Antibody Fv mutations against a Bacteroidota VOC domain-containing protein

Target, a VOC domain-containing protein from Bacteroidota (possibly a single domain of it): MKEITKIKETCLYIKDLDAAKDFYHGKLGLGIIHHEPGKHIFFRAGSSVLLCFNPEDSKAKKSPPPHYAEGNQHFAFEVEQKDYDAVKAQIASLGIKIIDQLVWKSGQESFYFNDPEGNVLEFVPIGVWD

Starting heavy (HC) and light (LC) variable domains, each numbered sequentially: VH: EVQLVESGGGLVQPKGSLKLSCAASGFTFSGFSMNWVRQAPGKGLEWVARIQREIADYVTYYADSVKDRFTISRDDSQSMLYLQMNNLKTEDTAMYYCVRGNFQYWGQGTSVTVSS VL: DIQMTQSPASLSASVGETVTITCRASGNIEIFVAWFQQKQGKSPQLLVYNAKNLDDGVPSRFSGSGSGTQYSLKINSLQPEDFGSYYCQHATPTTTTFGGGTKLEIK

A model of the two together, with the target as the first chain:
């Protein structure tokens, strides 16, 4: 088998896509790739993409194959170690509550926070899990 | 509703031992780091210990005042946090609070008195 | 380790007055400061996080400010339920430090 290099797409199922736009684009600064109001909005996250779908619209589609989920999801954004402290301070300055923090076996830190619908987000520096 | 309920406090003699418990409910206990914070009568708040989650190998941290005498531990299957206190001193007399990772949620506390 | 020096240690004020409590860190803690209120016989409650953000349900008469090493909690139009003790706090993923506290009493 040829080497798989990364997970290219991560999906969230978001009831209020306008709030998601204000949060992921407005606060976090992710570029918008595609926006279909009420249906979905897609963001750029480095070389990967974050795909936010309205769950009722996505569940009801026949093409492409339908997908949806319920409940709070989790993923982490990765940043350079030299940028980690600045990103953490920026998140705090935007009024976002840090809900927990960790020190990994490597000695590197990460922190957790919520999006508007309670999904659990994290920032990790490069090297965690290496 | 997040709830943290401490128990196990009481009267104990100097050099004695006591184990505190904290029962957690209303959230996924295994998903959070946990702390103990204490408050001596008429005094301020003093952080005592922290324990991380399983994904971070349950690493623990202690205030210098309790290091080597106190042991923080957790049982994620029962949603319980513990504090084993050994070689107790009169200075350890305090209300002991169970506190969730970002210090937003506190228990009601359990009282420990170390006296002859 | 960062130490937090809180002042004043006690403060008397009348209902309707504006009061300010200060906290000085021994080193730069950026904005990673929280403020807690503790009423007599009760556990502490979070008021402010990240120096200036009110926790849910906290009245808008509370405000936090500061940067670097100096931070403040301000209470405008003091109400009877605001009396009690106040603590500043700085926490890292490994350690936590509280200020010495301020007892706010009705004049």
């Amino acid at each position: 088998m040829k080497e798989i290099t990364k997970i290219k797409e991560t999906c969230l199922y978001i009831k209020d896509l306008d709030a998601a736009k204000d949060f992921y684009h407005g606060k976090l600064g992710l570029g918008i790739i595609h926006h279909e109001p009420g249906k979905h909005i897609f963001f750029r996250a480095g070389s990967s993409v974050l795909l936010c779908f309205n769950p009722e619209d996505s569940k009801a589609k026949k093409s492409p194959p339908p997908h949806y989920a319920e409940g709070n999801q989790h993923f982490a954004f990765e940043v350079e170690q030299k940028d980690y402290d600045a990103v953490k301070a920026q998140i705090a300055s935007l009024g976002i509550k840090i809900i927990d923090q960790l020190v990994w076996k490597s000695g590197q830190e990460s922190f957790y926070f919520n999006d508007p619908e309670g999904n659990v987000l994290e920032f990790v520096p490069i090297g965690v899990w290496d | 509703e997040v709830q943290l309920v401490e128990s196990g406090g009481g009267l104990v003699q100097p050099k004695g031992s006591l184990k505190l418990s904290c029962a957690a409910s209303g959230f996924t206990f295994s998903g959070f780091s946990m702390n103990w914070v204490r408050q001596a009568p008429g005094k301020g708040l003093e952080w005592v210990a922290r324990i991380q989650r399983e994904i971070a190998d349950y690493v623990t941290y202690y205030a210098d005042s309790v290091k080597d005498r106190f042991t923080i531990s957790r049982d994620d299957s029962q949603s319980m946090l513990y504090l084993q206190m050994n070689n107790l001193k009169t200075e350890d007399t305090a209300m002991y609070y169970c506190v969730r990772g970002n210090f937003q949620y506190w228990g009601q506390g359990t009282s420990v008195t170390v006296s002859s | 380790d960062i130490q937090m020096t809180q002042s004043p240690a006690s403060l008397s004020a009348s209902v309707g007055e504006t009061v300010t409590i200060t906290c000085r860190a021994s080193g730069n803690i950026e904005i990673f400061v929280a403020w807690f209120q503790q009423k007599q016989g009760k556990s502490p409650q979070l008021l402010v996080y990240n120096a200036k953000n009110l926790d849910d349900g906290v009245p808008s008469r509370f405000s936090g400010s500061g940067s670097g090493t100096q931070y403040s909690l301000k209470i405008n139009s003091l109400q009877p339920e605001d009396f009690g003790s106040y603590y500043c706090q700085h926490a890292t993923p490994t350690t936590t430090t509280f200020g010495g506290g301020t007892k706010l009493e009705i004049k």

All structures and binding effects here came from computation, and none was measured.

Round 1. HC Arg53, which hydrogen-bonded to target Tyr112 from CDR-H2, was changed to Met. Relative to the starting design, the mutant probably bound better, and it became the current lead. Met53 gave up that bond and packed against target Leu102, while HC Asn102 gained a hydrogen bond to the backbone of target Ile98. A flexible nonpolar side chain may have suited the leucine surface better than a charged one.

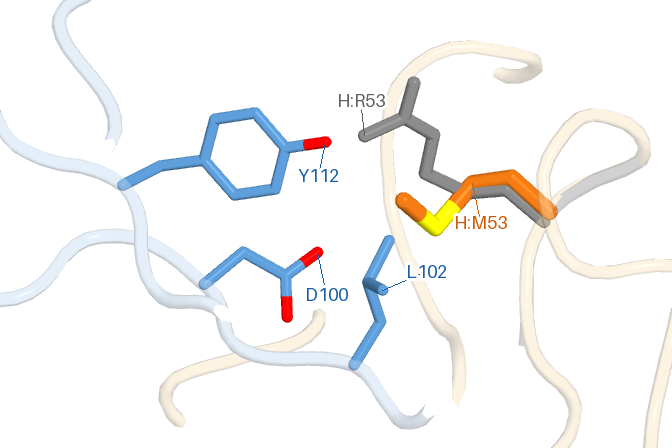
HC Arg53 to Met near target Asp100, Leu102 and Tyr112, with the old side chain gray, the new one orange and target residues blue. Only one of the repeated predictions is pictured each time, with dashes for its possible hydrogen bonds; the text goes by what most predictions agree on, which may be fewer bonds.

Round 2. HC Gly101 to Ala was combined with LC Pro93 to Thr and LC Thr94 to Lys, all in the CDR3 loops. Gly101 had grazed target Asp100, Pro93 had rested on target Gln101, Leu102 and Glu109, and Thr94 had grazed target Val103. Against the current lead, the trio was predicted to make a better binder, and all three were kept. Ala101 packed on Asp100 and Lys94 on Val103. Thr93 extended proline's packing to Val103 and hydrogen-bonded to Gln101 and Glu109. Its hydroxyl plausibly satisfied polar groups that proline could not, though no mutation was tested alone.

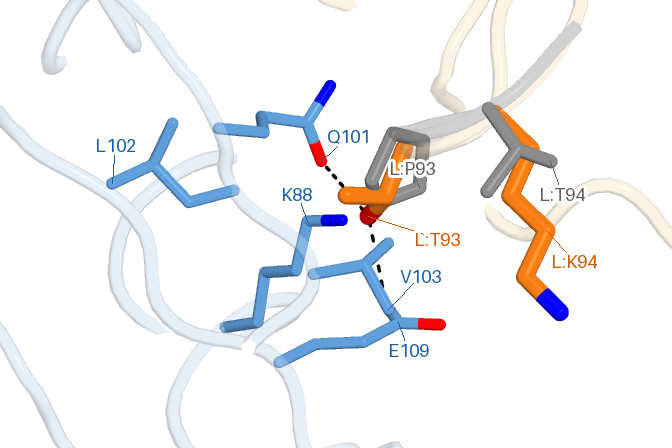
LC Pro93 to Thr and Thr94 to Lys, with target Lys88, Gln101, Leu102, Val103 and Glu109.

Round 3. HC Phe32 to Leu altered a CDR-H1 residue that only brushed target Ile99 and Asp100. Predicted binding stayed about level with the current lead, which was retained. Leu32 packed against Asp100, but HC Gln52 stopped packing on target Val103. These changes may have offset each other, or the position may have contributed little.

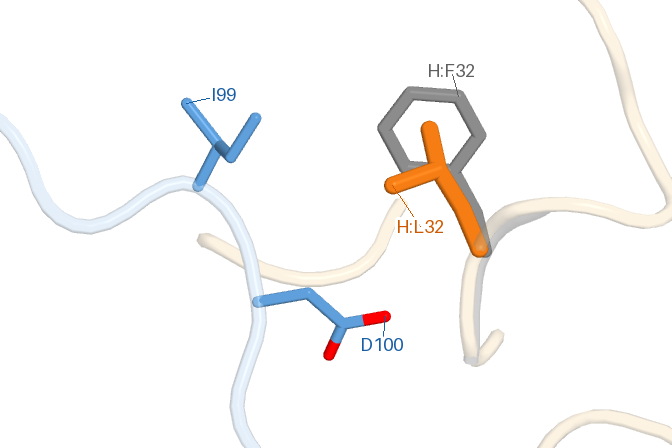
HC Phe32 to Leu beside target Ile99 and Asp100.

Round 4. LC Ile31 to Glu replaced a CDR-L1 residue lying against Ala92 and Ser93 of the target helix. Modelled binding was greatly diminished, and the mutation was dropped. Glu31 found no lasting contact. This patch appeared to favor nonpolar packing and to offer a carboxylate no partner.

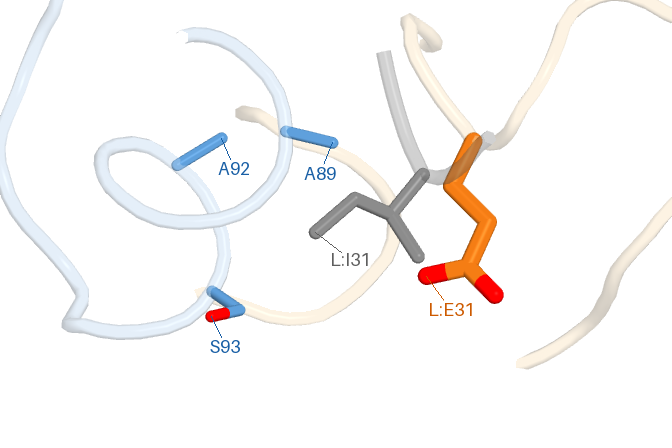
LC Ile31 to Glu beside target Ala89, Ala92 and Ser93.

Round 5. The mutations were HC Phe32 to Trp, LC Phe32 to Val and LC Tyr49 to Phe. HC Phe32 had skimmed target Ile99 and Asp100, while LC Phe32 had covered target Lys88, Ala89 and Ala92. Framework residue Tyr49 had packed on target Lys97 and hydrogen-bonded to the backbone of target Gly95. The variant probably bound far worse than the current lead and was discarded. Trp32 packed on Ile99, but Val32 lost steady contact with the helix, and Phe49 kept Lys97 without the Gly95 bond. HC Asn102 also lost its backbone bond, although HC Asp57 gained a salt bridge to target Lys105. The shorter valine and the missing hydroxyl were plausible causes that could not be separated.

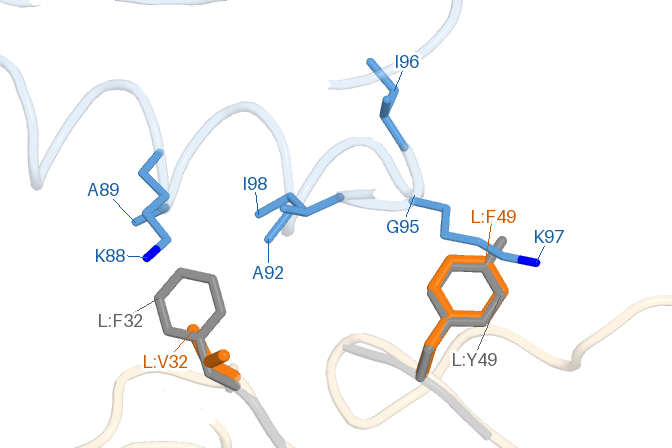
LC Tyr49 to Phe and Phe32 to Val, with target Lys88, Ala89, Ala92 and Gly95 through Ile98.

Round 6. HC Gln52 to Gly was paired with HC Asn102 to Ile. Gln52 had packed on target Leu102 and Val103 and hydrogen-bonded to the Val103 backbone. Asn102 had packed on target Ile99 and bonded to the Ile98 backbone. The pair was predicted to leave a much poorer binder than the current lead and was not kept. Gly52 had no steady contact, HC Ile102 spread over target Lys97, Ile98 and Ile99 without a hydrogen bond, and LC Tyr49 lost its bond to Gly95. The extra packing apparently could not replace amides that paired with the target backbone.

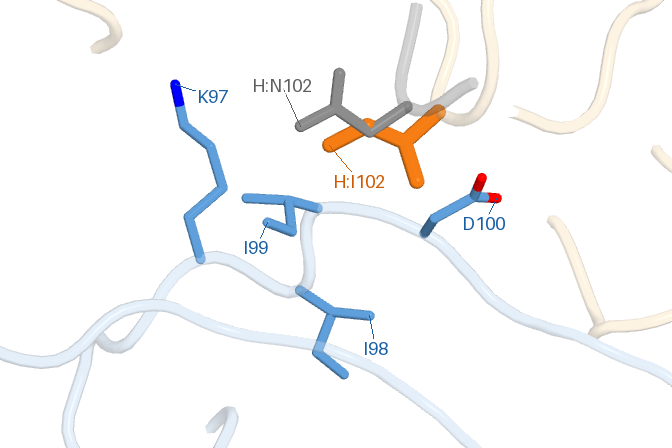
HC Asn102 to Ile beside target Lys97, Ile98, Ile99 and Asp100.

Round 7. HC Ser33 to Thr was made with LC Asn53 to Phe. Ser33 had hydrogen-bonded to target Asp100 through backbone and side chain, while Asn53 in CDR-L2 had only grazed target Ala92 and Gly95. Predicted binding improved, and this design became the current lead. Thr33 kept those bonds and added packing on Asp100, Phe53 lay across target Ser93, Leu94 and Gly95, and LC Thr92 gained a backbone hydrogen bond to target Gln101. The added methyl, the ring over the helix end, or both may have improved the fit.

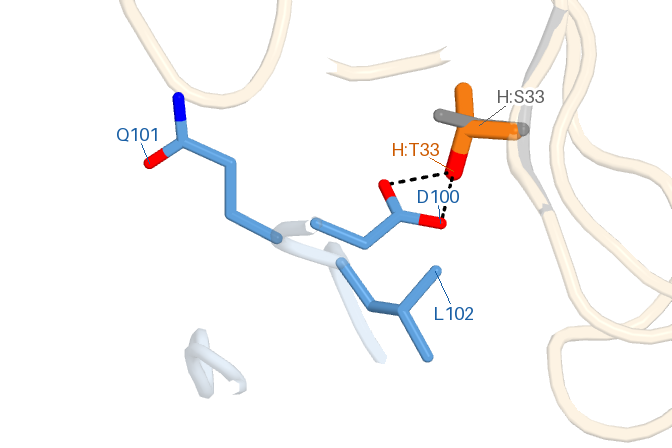
HC Ser33 to Thr beside target Asp100, Gln101 and Leu102.

Round 8. HC Asp57 to Glu accompanied LC Phe53 to Leu. Asp57 had marginal contact with target Lys105, and Phe53 had spanned target Ser93 to Gly95. Modelled binding fell sharply from the current lead, so neither was kept. Glu57 packed on Lys105, but Leu53 reached only Gly95, and LC Tyr49 and Thr92 lost their hydrogen bonds to the target. A broad ring may have fitted the helix end better than a branched chain, though Glu57 could have shared the blame.

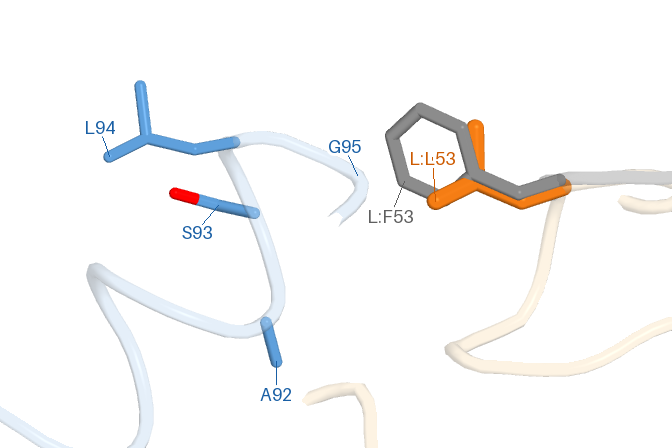
LC Phe53 to Leu beside target Ala92, Ser93, Leu94 and Gly95.

Round 9. LC Thr93 to Trp and LC Lys94 to Arg were tried together. Thr93 had packed along target Gln101 to Val103 and Glu109, bonding to Gln101 and Glu109, and Lys94 had rested on Val103. The variant probably bound far worse than the current lead and was set aside. Trp93 kept the packing and the Glu109 bond but not the Gln101 bond, and Arg94 made no stable contact. LC Thr92 also lost Gln101, and HC Tyr61 lost its packing on Val103. The bulkier pair may have disturbed how CDR-L3 sat against the strand.

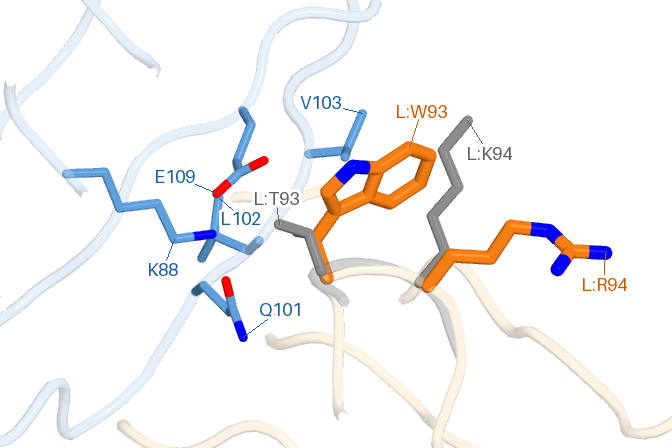
LC Thr93 to Trp and Lys94 to Arg, with target Lys88, Gln101, Leu102, Val103 and Glu109.

Round 10. HC Ala101 to Leu enlarged a CDR-H3 residue packed against target Asp100. This was predicted to make a much poorer binder than the current lead, and Ala was retained. Leu101 still packed on Asp100, and LC Phe32 and Tyr49 even gained packing, so the contacts did not explain the loss. Crowding or burial of the carboxylate by a larger nonpolar group was one possibility.

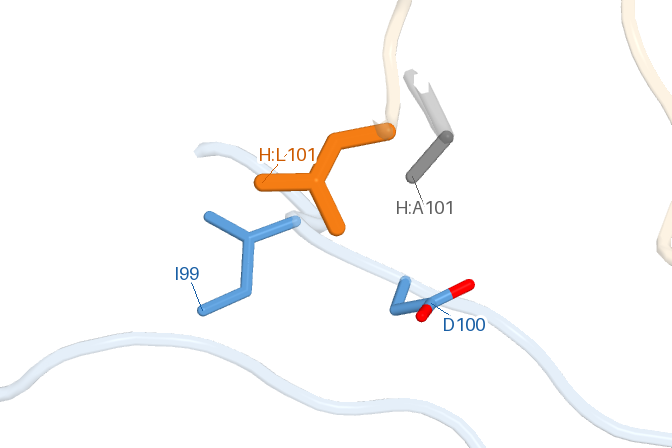
HC Ala101 to Leu beside target Ile99 and Asp100.

Round 11. HC Thr33 to Ser, LC Phe53 to Asn and LC Thr93 to Pro restored starting residues. Thr33 had held target Asp100, Phe53 had covered the helix end, and Thr93 had bonded to target Gln101 and Glu109. Predicted binding deteriorated, and the current lead stood. Ser33 kept its hydrogen bonds but lost packing, Asn53 made only glancing contact, and Pro93 packed less widely and formed no hydrogen bonds. Neighboring contacts with target Ala89, Gln101 and Val103 also disappeared. This supported the three replaced residues as a group without ranking them.

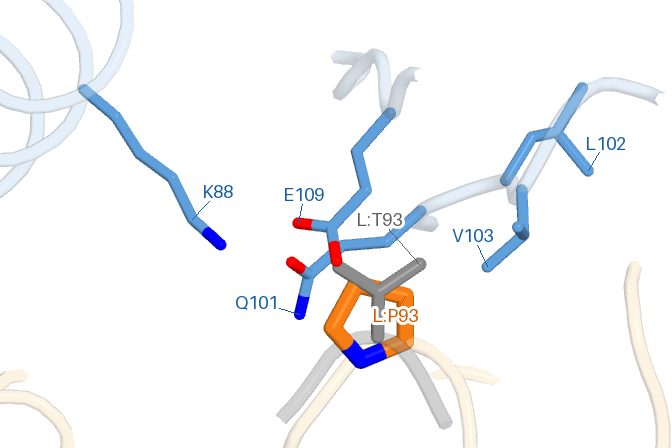
LC Thr93 to Pro, with target Lys88, Gln101, Leu102, Val103 and Glu109.

Round 12. LC Tyr49 to His was combined with LC Asp55 to Thr. Tyr49 had bonded to the target Gly95 backbone and packed on target Lys97, with which Asp55 had formed a salt bridge. Modelled binding was greatly diminished relative to the current lead, and both were dropped. His49 kept only the packing, Thr55 lost contact, and HC Asn102 and LC Thr92 lost their hydrogen bonds to the target. This loop seemed to favor tyrosine's long-reaching hydroxyl, a negative charge beside Lys97, or both.

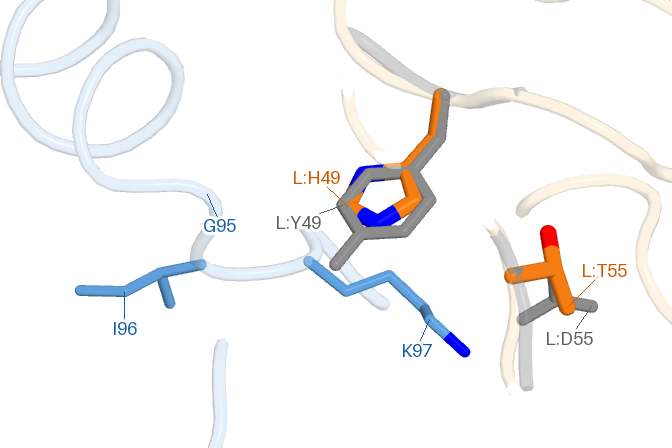
LC Tyr49 to His and Asp55 to Thr, with target Gly95, Ile96 and Lys97.

Round 13. HC Gly31 to Tyr was paired with HC Phe32 to Trp. Both original residues had skimmed target Asp100, and Phe32 also Ile99. The variant probably bound about as well as the current lead, which stayed in place. Tyr31 remained peripheral, while Trp32 packed on Ile99 and Asp100 without evident benefit. This edge appeared tolerant of bulk, which pointed to the LC mutations as the likelier cause of the loss in round 5.

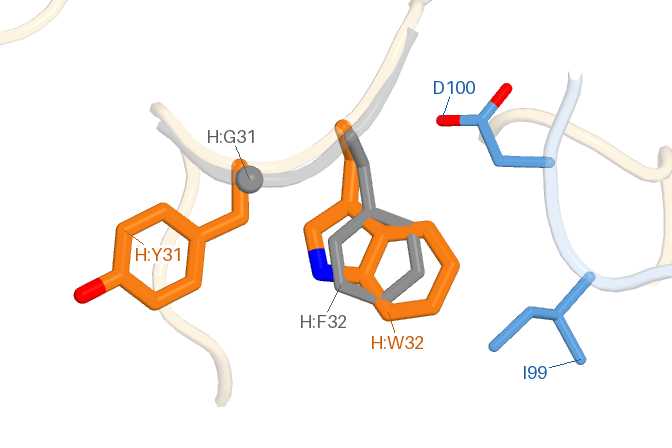
HC Phe32 to Trp and Gly31 to Tyr beside target Ile99 and Asp100.

Round 14. The mutations were HC Gly31 to Asn, HC Ile55 to Gln and LC Asp55 to Pro. Gly31 had grazed target Asp100, Ile55 had packed on target Trp104 and Trp129, and Asp55 had paired with target Lys97. The set was predicted to give a poorer binder than the current lead and was not kept. Asn31 stayed marginal, Gln55 retained only Trp104, and Pro55 lost the salt bridge. Reduced cover of the tryptophans, the missing charge, or both probably accounted for the decline.

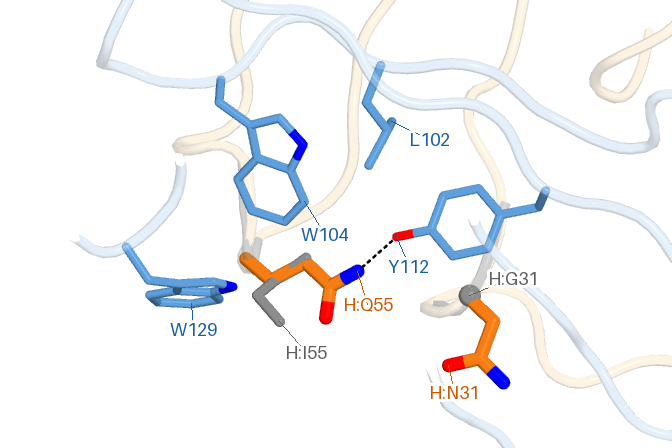
HC Ile55 to Gln and Gly31 to Asn, with target Leu102, Trp104, Tyr112 and Trp129.

The best design was the one from round 7, carrying HC Thr33, Met53 and Ala101 with LC Phe53, Thr93 and Lys94. It had a confidently modelled interface and was predicted to bind far better than the start.

Final sequences: VH: EVQLVESGGGLVQPKGSLKLSCAASGFTFSGFTMNWVRQAPGKGLEWVARIQMEIADYVTYYADSVKDRFTISRDDSQSMLYLQMNNLKTEDTAMYYCVRANFQYWGQGTSVTVSS VL: DIQMTQSPASLSASVGETVTITCRASGNIEIFVAWFQQKQGKSPQLLVYNAKFLDDGVPSRFSGSGSGTQYSLKINSLQPEDFGSYYCQHATTKTTTFGGGTKLEIK

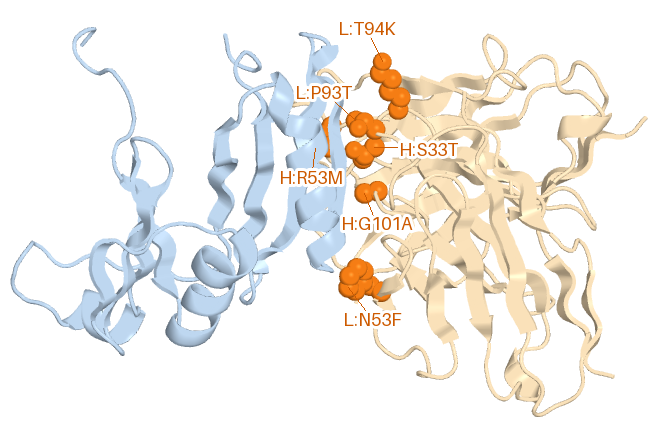
The final complex, with the target pale blue, the binder pale orange and side chains that differ from the start as orange spheres.

Overall, the predictions favored nonpolar cover of the target helix by LC Ile31, Phe32 and Phe53, and of target Leu102, Trp104 and Trp129 by HC Met53 and Ile55. Between these patches they favored well-placed polar groups: LC Tyr49, HC Asn102 and HC Gln52 bonding to the target backbone, and LC Asp55 opposite target Lys97. Small residues suited the polar side chains of the target strands, with HC Thr33 and Ala101 at Asp100 and LC Thr93 at Gln101 and Glu109, next to LC Lys94 on Val103. HC positions 31 and 32 were tolerant but offered no predicted gain.

The clearest things to avoid, each tested alone, were an acid at LC 31 and a bulky leucine at HC 101. Combined mutations also argued against shrinking the aromatics on the helix, enlarging LC 93 and 94, removing the Lys97 salt bridge, or trading backbone hydrogen bonds for extra packing.